Mutating a nanobody against a phage connector protein

The target is the phage gp6-like head-tail connector protein from Enterobacterales.

Target sequence: MRTTRVTLRLSRAVSDVMLDDIKAIIPADALQVFINQLDETHYATLECIQTEQNCSLIASALVVWRLLGHIKSLTYRNGDVLRDVSDASQFQIFTMLRAPLTVLAVH

Starting nanobody, numbered sequentially along the chain: QVQLQESGGGLVQAGGSLRLSCAASGSKSKILNMGWYRQAPGKQRELVAVINRKESDYADSVKGRFTISRDNAKNTVYLQMDSLRPEDTAVYYCNAIGVGRRLKAYWGQGTQVTVSS

Modelled complex:
């Protein structure tokens, strides 16, 4: 069975503060980063292998960034489901990151 | 640099209790988030419980049985594990997220918990 990937889309403002942090906590061979220099809302697209450990570390980092005031909103997309999840708990974020075909936008 | 040391693991009968401790030392970083993970043989490491200054939260499989707490004066996090089941058998790892110039994840060496039927 193929290992699936979760997608994070970071605004430019979030990327400027946190992109290097996520690169430091996720193994390099599990993470692909794509930059669109012309798109401030979806500036960085990160694709990460959906292991429990990777998803747990991303969830922890997102909660810490939110506690530090670097994240204004979180938006979850999975197929036709679109939801503002800015106040989601760490386990709720972890569960979302483990779902197949998940895109989480971080602004 | 932060070092994490787990203790409190052991062998216990089903229905019993254990209390795990994780002491953090070498504080170069402000620790904002701490948690417990576990890994059973042949399985991936899974998140069990987390705590920060706003809240604590738990995996569904341990809610109502496990309690995470933190003693800031001792820079120590605890996991009280009650009503233990054989499926709780695993190596338990402490994790911390510290903030200096950059976020950094720290892991302990693990402590074995074995729950016999």
């Amino acid at each position: 069975m193929r290992t699936t990937r979760v997608t994070l889309r970071l605004s430019r403002a979030v990327s400027d503060v946190m992109l290097d942090d996520i690169k430091a906590i996720i193994p390099a061979d599990a993470l692909q980063v794509f930059i669109n220099q012309l798109d401030e809302t979806h500036y960085a697209t990160l694709e990460c292998i959906q292991t429990e450990q990777n998803c747990s570390l991303i969830a922890s980092a997102l909660v810490v960034w939110r506690l530090l005031g670097h994240i204004k909103s979180l938006t979850y997309r999975n197929g036709d489901v679109l939801r503002d999840v800015s106040d989601a708990s760490q386990f709720q974020i972890f569960t979302m990151l483990r779902a197949p075909l998940t895109v989480l936008a971080v602004h | 640099q932060v070092q994490l040391q787990e203790s409190g693991g052991g062998l216990v009968q089903a229905g019993g209790s254990l209390r795990l401790s994780c002491a953090a030392s070498g504080s170069k970083s402000k620790i904002l988030n701490m948690g417990w993970y576990r890994q059973a043989p042949g399985k991936q490491r899974e998140l069990v419980a987390v705590i920060n200054r706003k809240e604590s939260d738990y995996a569904d499989s341990v809610k109502g049985r496990f309690t995470i707490s933190r003693d800031n004066a001792k820079n120590t996090v605890y996991l009280q594990m009650d009503s233990l089941r054989p499926e709780d058998t695993a190596v338990y790892y402490c994790n911390a997220i510290g903030v200096g110039r950059r976020l950094k994840a720290y892991w302990g060496q693990g402590t074995q918990v074995t729950v016999s039927s």

All structures and binding changes here are computed predictions, and none has been measured.

1. Q: Does R53->G do anything to predicted binding?
A: Yes, it strengthens it. R53, in the binder's CDR2, only grazes target L67, and glycine makes no lasting contact. The neighbouring binder residue N52, however, leaves target L67 to pack on V63 and hydrogen-bond to Q90. Removing a long side chain and freeing the backbone may let the loop settle differently. This design becomes the baseline, the best so far, on which the next mutation is made.

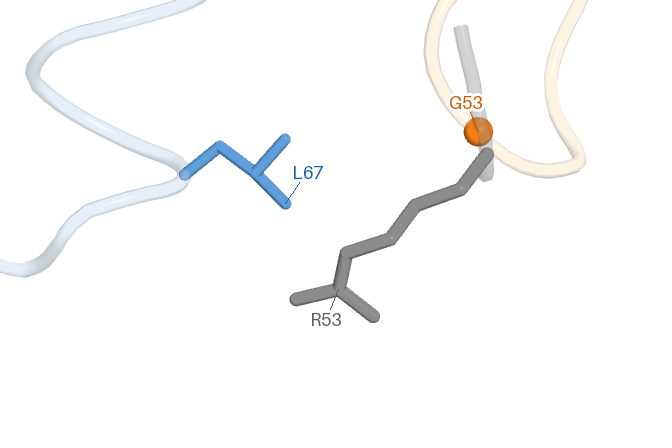
R53->G beside target L67, with the old side chain in gray, the new one in orange and target residues in blue. Throughout, dashed lines are the polar contacts of just the one model drawn; some don't hold up in repeat predictions, and the text doesn't count them.

2. Q: What is the expected effect of N52->V relative to the baseline?
A: Binding is likely impaired. Valine keeps this CDR2 position against target V63, but it has no amide and cannot hydrogen-bond to target Q90. That bond goes with no new contact in return, which probably explains the drop. The baseline stays.

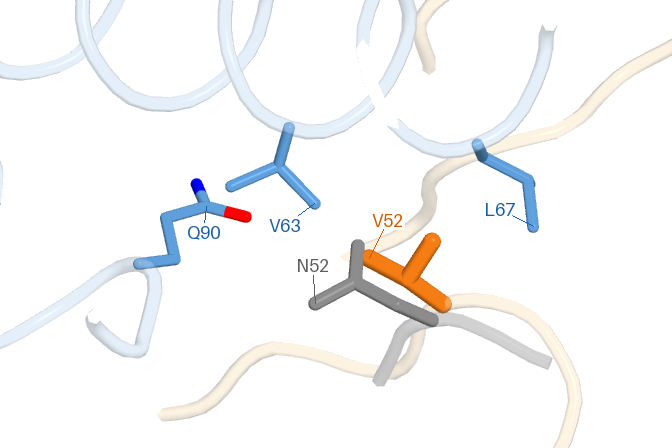
N52->V with target V63, L67 and Q90.

3. Q: Can the V99->R design out-bind the baseline?
A: No, it is predicted to fall short. V99, in the binder's CDR3, packs on target L68. Arginine keeps that contact and adds a salt bridge to target D21, so the contacts alone do not explain the loss. A long, charged side chain may be costly to hold beside a leucine. V99 stays.

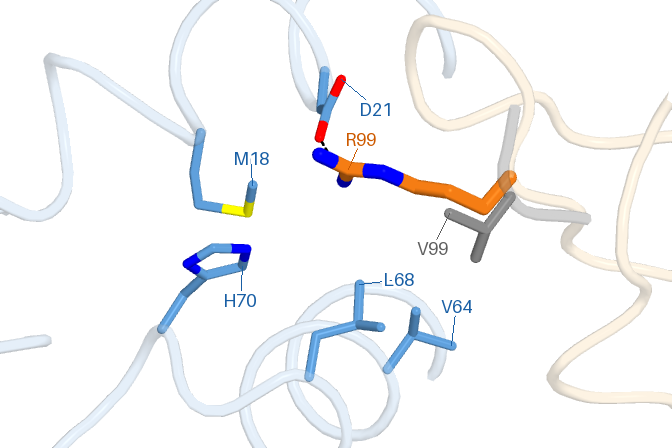
V99->R with target M18, D21, V64, L68 and H70.

4. Q: Should Y58->D be avoided?
A: Not necessarily; it is predicted to be neutral. Tyrosine and aspartate alike only brush target F91 from this CDR2 position. Trading an aromatic ring for a small acid is a big chemical change, but there seems to be little here to disturb. The baseline keeps Y58.

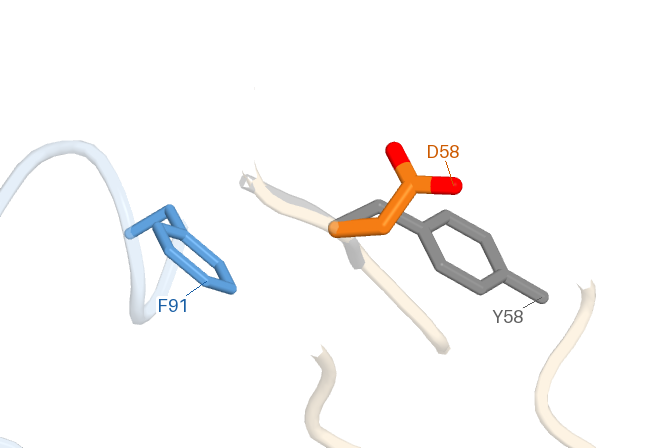
Y58->D near target F91.

5. Q: Is the K54->G/E55->R design going to bind the target worse?
A: No, about equally in the prediction. Neither of these CDR2 residues holds a steady contact in the baseline, and G54 makes none either. R55 brings a positive charge close to target R66, which would normally be unfavorable, yet the pair shows no net cost. Neither mutation is carried forward.

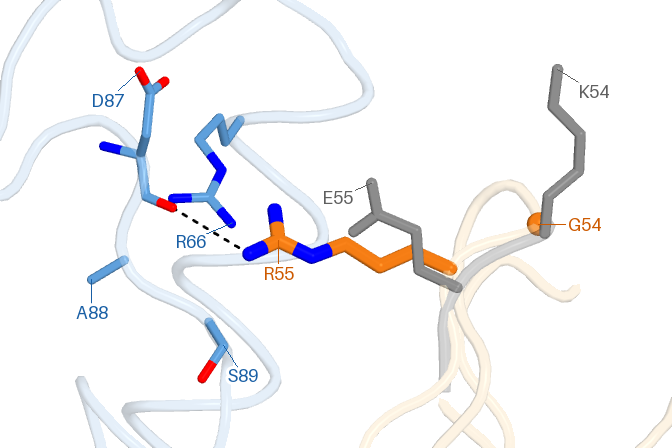
K54->G/E55->R with target R66, D87, A88 and S89.

6. Q: Is N33->L/N52->V bad news for binding?
A: No, good news: predicted binding rises. The binder's N33 in CDR1 and N52 in CDR2 both give up hydrogen bonding to target Q90. L33 packs instead on target S60 and V64, V52 stays on V63, and binder L47 picks up target F94. This design differs from the weaker design 2 only by N33->L, so leucine earns the credit, at least alongside V52. It probably suits the largely nonpolar helix surface around V64. Both mutations enter the baseline.

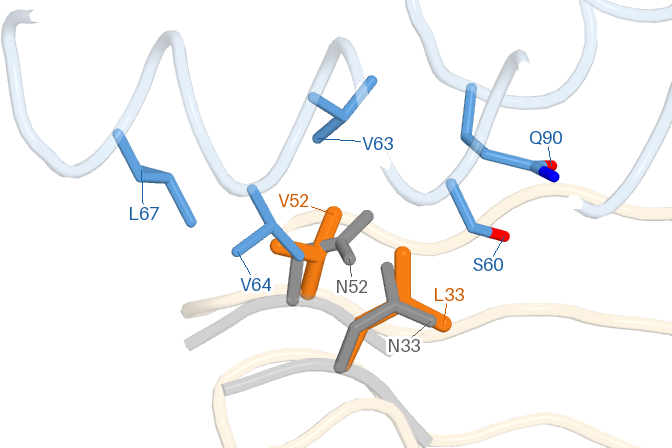
N33->L/N52->V with target S60, V63, V64, L67 and Q90.

7. Q: Does I31->L do anything to binding?
A: Not really, it is computed to be neutral. This CDR1 position has no steady hold on the target with either residue. The two are equal in size and similarly hydrophobic, so the loop probably notices little. I31 stays.

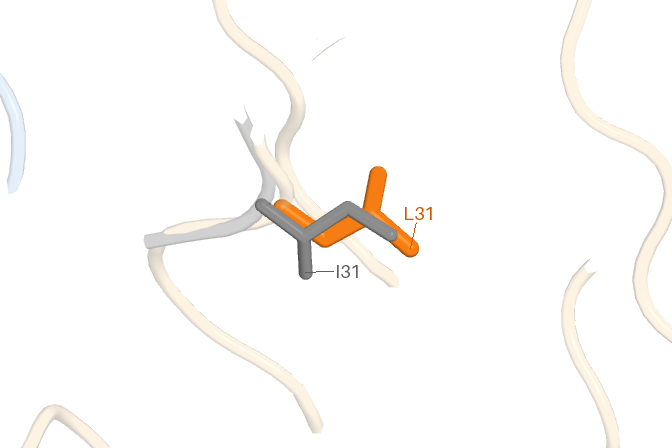
I31->L, with no target residue close enough to be drawn.

8. Q: How is Y58->W expected to compare with the baseline?
A: It is likely comparable. The larger ring still only skims target F91. With aspartate also neutral in design 4, binder position 58 appears to sit at the rim, where neither charge nor bulk matters much. The baseline is unchanged.

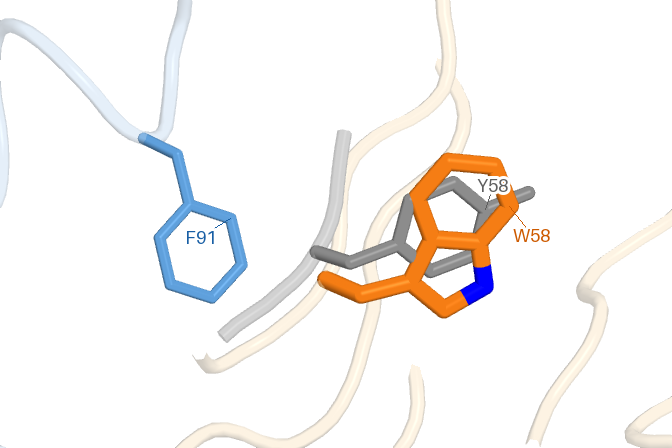
Y58->W near target F91.

9. Q: Can M34->L/R102->V beat the baseline?
A: No, its predicted binding is weaker. Binder position 34, in CDR1, has no steady target contact before or after. In CDR3, R102 lightly touches target D20, D21 and A24, whereas valine packs on D21; binder L47 also loses target F94. Removing a positive charge beside two aspartates could hurt, but so could altering the binder's own packing at 34. The two cannot be separated here, and neither is kept.

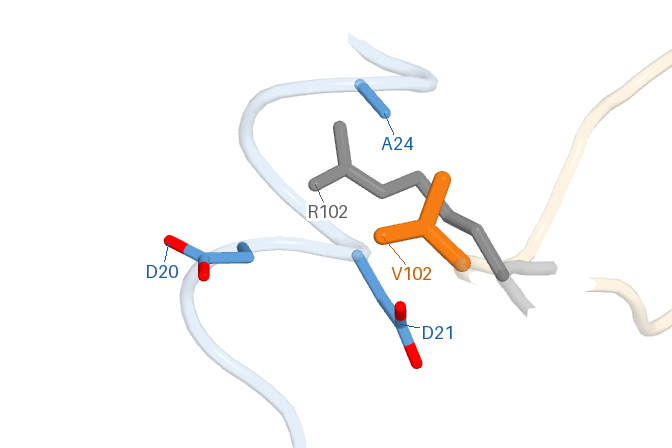
R102->V with target D20, D21 and A24.

10. Q: Is L103->T one to avoid?
A: Not necessarily; the prediction is a tie. L103, in CDR3, hydrogen-bonds through its backbone to target D21 and packs on D21, A61, V64 and W65. Threonine keeps the backbone bond and the packing on D21 and W65, but no longer reaches A61 or V64. Its hydroxyl adds hydrogen bonds to D21 and W65, which may make up for the lost nonpolar contact. L103 remains.

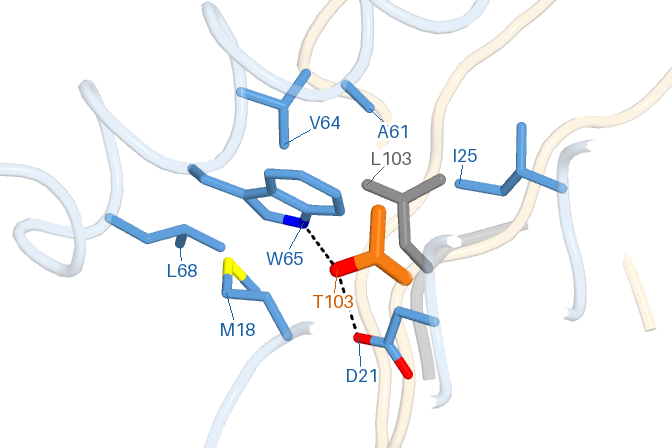
L103->T with target M18, D21, I25, A61, V64, W65 and L68.

11. Q: Will the V50->T design bind worse?
A: Yes, it is predicted to. V50, in CDR2, packs on target Q90 and F91. Threonine has nearly the same shape and adds a hydrogen bond to Q90, but loses F91. Elsewhere, binder Y37 loses its hydrogen bond to target S56, and binder L47 leaves target F94. A methyl group seems to serve better than a hydroxyl next to the F91 ring, so V50 stays.

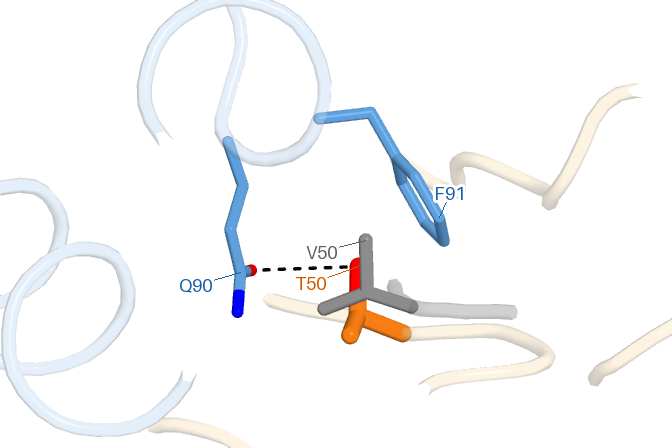
V50->T with target Q90 and F91.

12. Q: Does D57->Q/I97->E spell trouble for binding?
A: Yes, predicted binding suffers badly. In the baseline, D57 in CDR2 packs on target F91, and I97 in CDR3 packs on target S60 and V64. The mutant cannot be placed reliably on the target, so its contacts are unknown. Burying a glutamate against V64 is a plausible cause, but neither mutation is tested alone. Both are dropped.

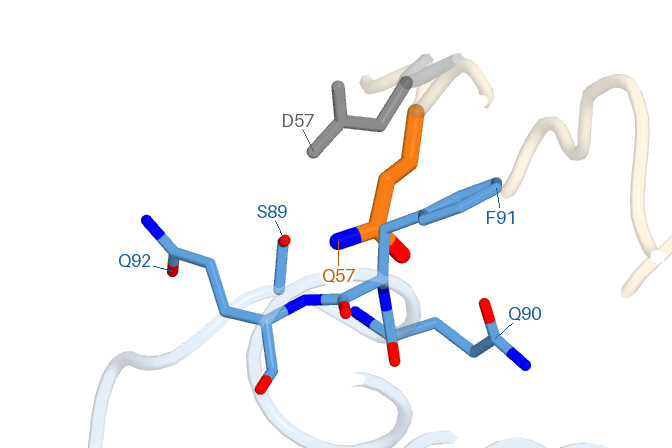
D57->Q, with the variant laid onto the earlier design's pose, beside target S89, Q90, F91 and Q92.

13. Q: Does L103->F change predicted binding at all?
A: Yes, it weakens it. Phenylalanine keeps leucine's packing on target D21, A61, V64 and W65 and even reaches I25. But the backbone hydrogen bond to D21 disappears, as does binder L47's contact with target F94. Leucine and threonine both keep that bond and fare alike, which suggests that the bulky ring pushes CDR3 out of a useful position. The baseline keeps leucine.

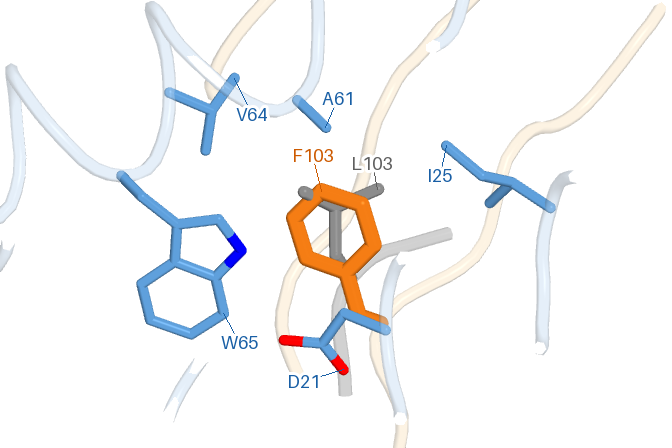
L103->F with target D21, I25, A61, V64 and W65.

14. Q: What should we expect from D57->F relative to the baseline?
A: Binding is likely impaired. Phenylalanine packs on target F91, as aspartate does, but binder V50 now loses its own contact with F91. Pairing aromatic rings sounds attractive, yet this one may displace an existing partner. V50->T also loses that contact and also falls behind. D57 stays.

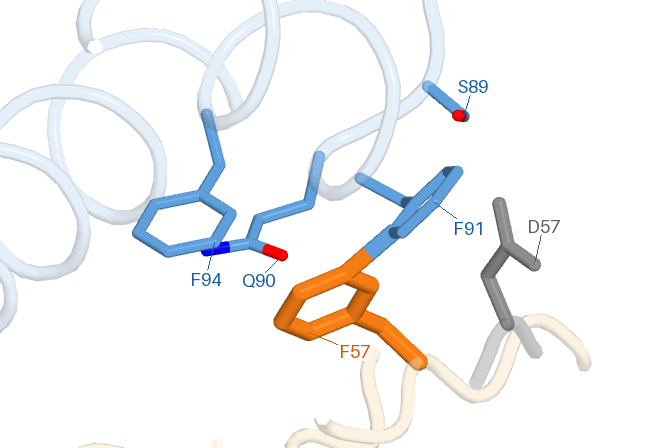
D57->F with target S89, Q90, F91 and F94.

15. Q: Can the V52->H design out-bind the baseline?
A: No, it is predicted to fall far short. Histidine keeps valine's contact with target V63 and adds L67. Binder L33 also gains target V63, and binder Q44 packs on target E52 and hydrogen-bonds to its backbone. Meanwhile, binder Y37 loses its hydrogen bond to target S56, and binder L47 loses target F94. Such scattered changes suggest that the larger ring shifts the whole binder, though they do not explain the size of the drop. V52 stays.

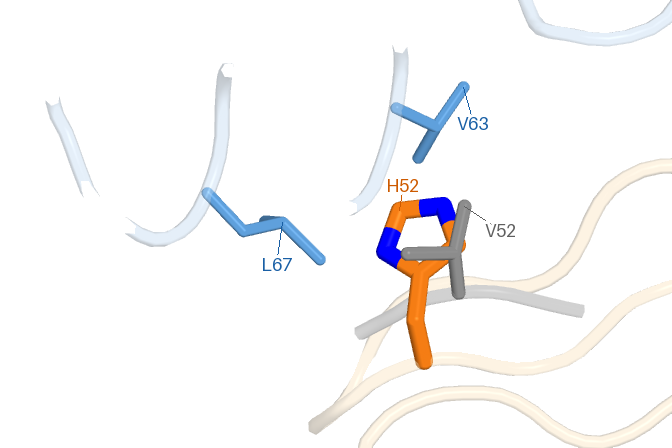
V52->H with target V63 and L67.

16. Q: Should A105->V be avoided?
A: No, it boosts predicted binding. A105, in CDR3, hardly reaches target L57, while valine packs on both L57 and I25. Its extra methyl groups probably fill spare room between these nonpolar helix residues. Binder L47 loses target F94 here too, so that contact is evidently not required for an improvement. V105 joins the baseline.

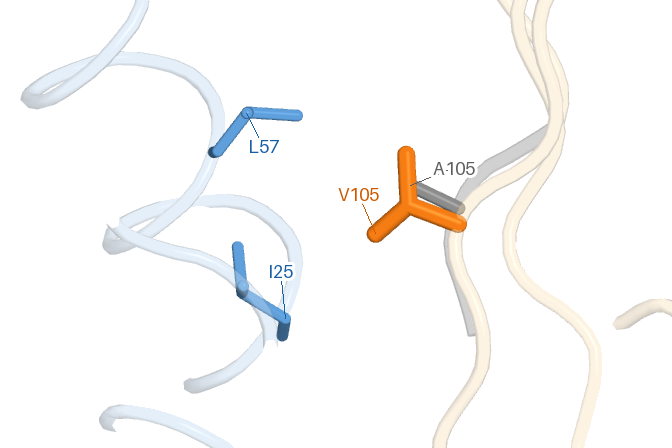
A105->V with target I25 and L57.

17. Q: On this new baseline, is V99->R going to bind worse?
A: Yes, worse by prediction. Arginine packs on target L68, as valine does, this time without the salt bridge to target D21 seen in design 3. It falls behind with or without that bridge, which supports the idea that a compact nonpolar residue suits this CDR3 position. V99 is kept.

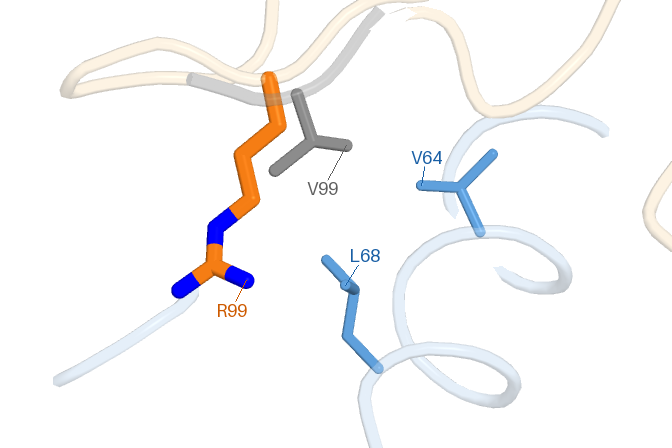
V99->R with target V64 and L68.

18. Q: Is L32->P bad news for binding?
A: No, the prediction is neutral. L32, in CDR1, packs on target V64, L67 and L68, while proline touches only V64. The contacts do not explain why this costs nothing, though a stiffer loop might offset the lost packing. The baseline keeps L32.

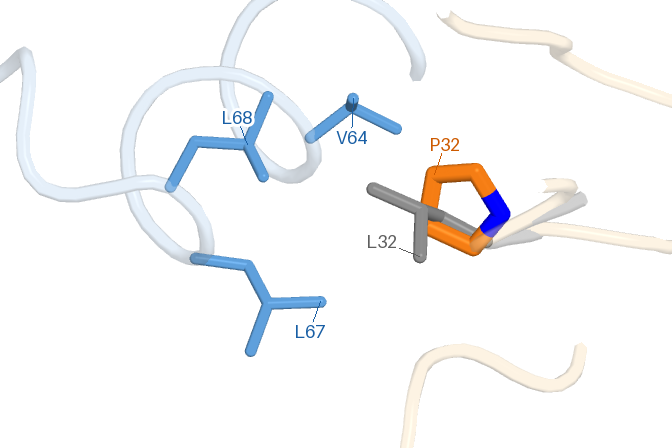
L32->P with target V64, L67 and L68.

The best design overall is design 16, which carries N33->L/N52->V/R53->G/A105->V. It is predicted to bind far better than the starting nanobody, with a confidently modelled interface.

Final sequence: QVQLQESGGGLVQAGGSLRLSCAASGSKSKILLMGWYRQAPGKQRELVAVIVGKESDYADSVKGRFTISRDNAKNTVYLQMDSLRPEDTAVYYCNAIGVGRRLKVYWGQGTQVTVSS

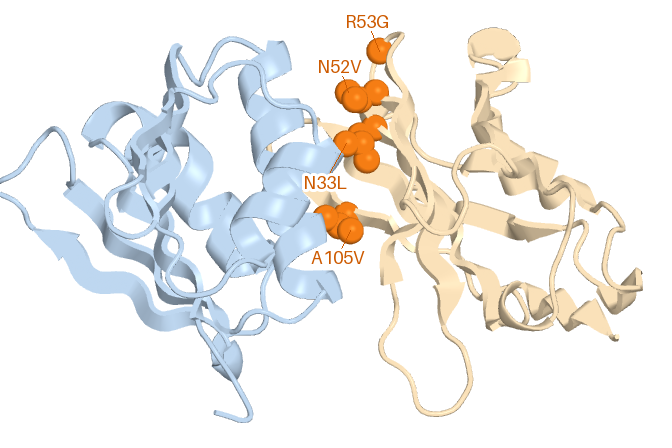
The final complex, with the target in pale blue, the binder in pale orange and side chains that differ from the start as orange spheres.

What does this target want from a binder? The predictions favor aliphatic side chains against its helices: binder L33 and I97 on target S60 and V64, V99 on L68, and V105 on I25 and L57. Binder L32 covers target V64, L67 and L68, although proline is tolerated there. Around target F91, they favor a nonpolar V50 and a small D57, which hydrogen-bonds to target S89 in the final model. Binder L47 and A59 also pack on F91, while framework Y37 and W107 meet target S56 and Q53, but these positions are never varied.

At the target's acidic patch, the final model has binder R102 forming salt bridges with D20 and D21. Binder position 103 does best with leucine or threonine, which preserve the backbone hydrogen bond to D21. In CDR2, glycine is favored over arginine at 53, and valine works at 52 in company with L33. The conservative swap at 31 and the changes tried at 54, 55 and 58 make little difference.

The predictions argue against large rings at binder positions 52, 57 and 103, threonine at 50 and arginine at 99, as well as the pairs D57->Q/I97->E and M34->L/R102->V. An added hydrogen bond or salt bridge is not enough by itself here; the predictions favor modest nonpolar side chains that fill space without displacing their neighbours.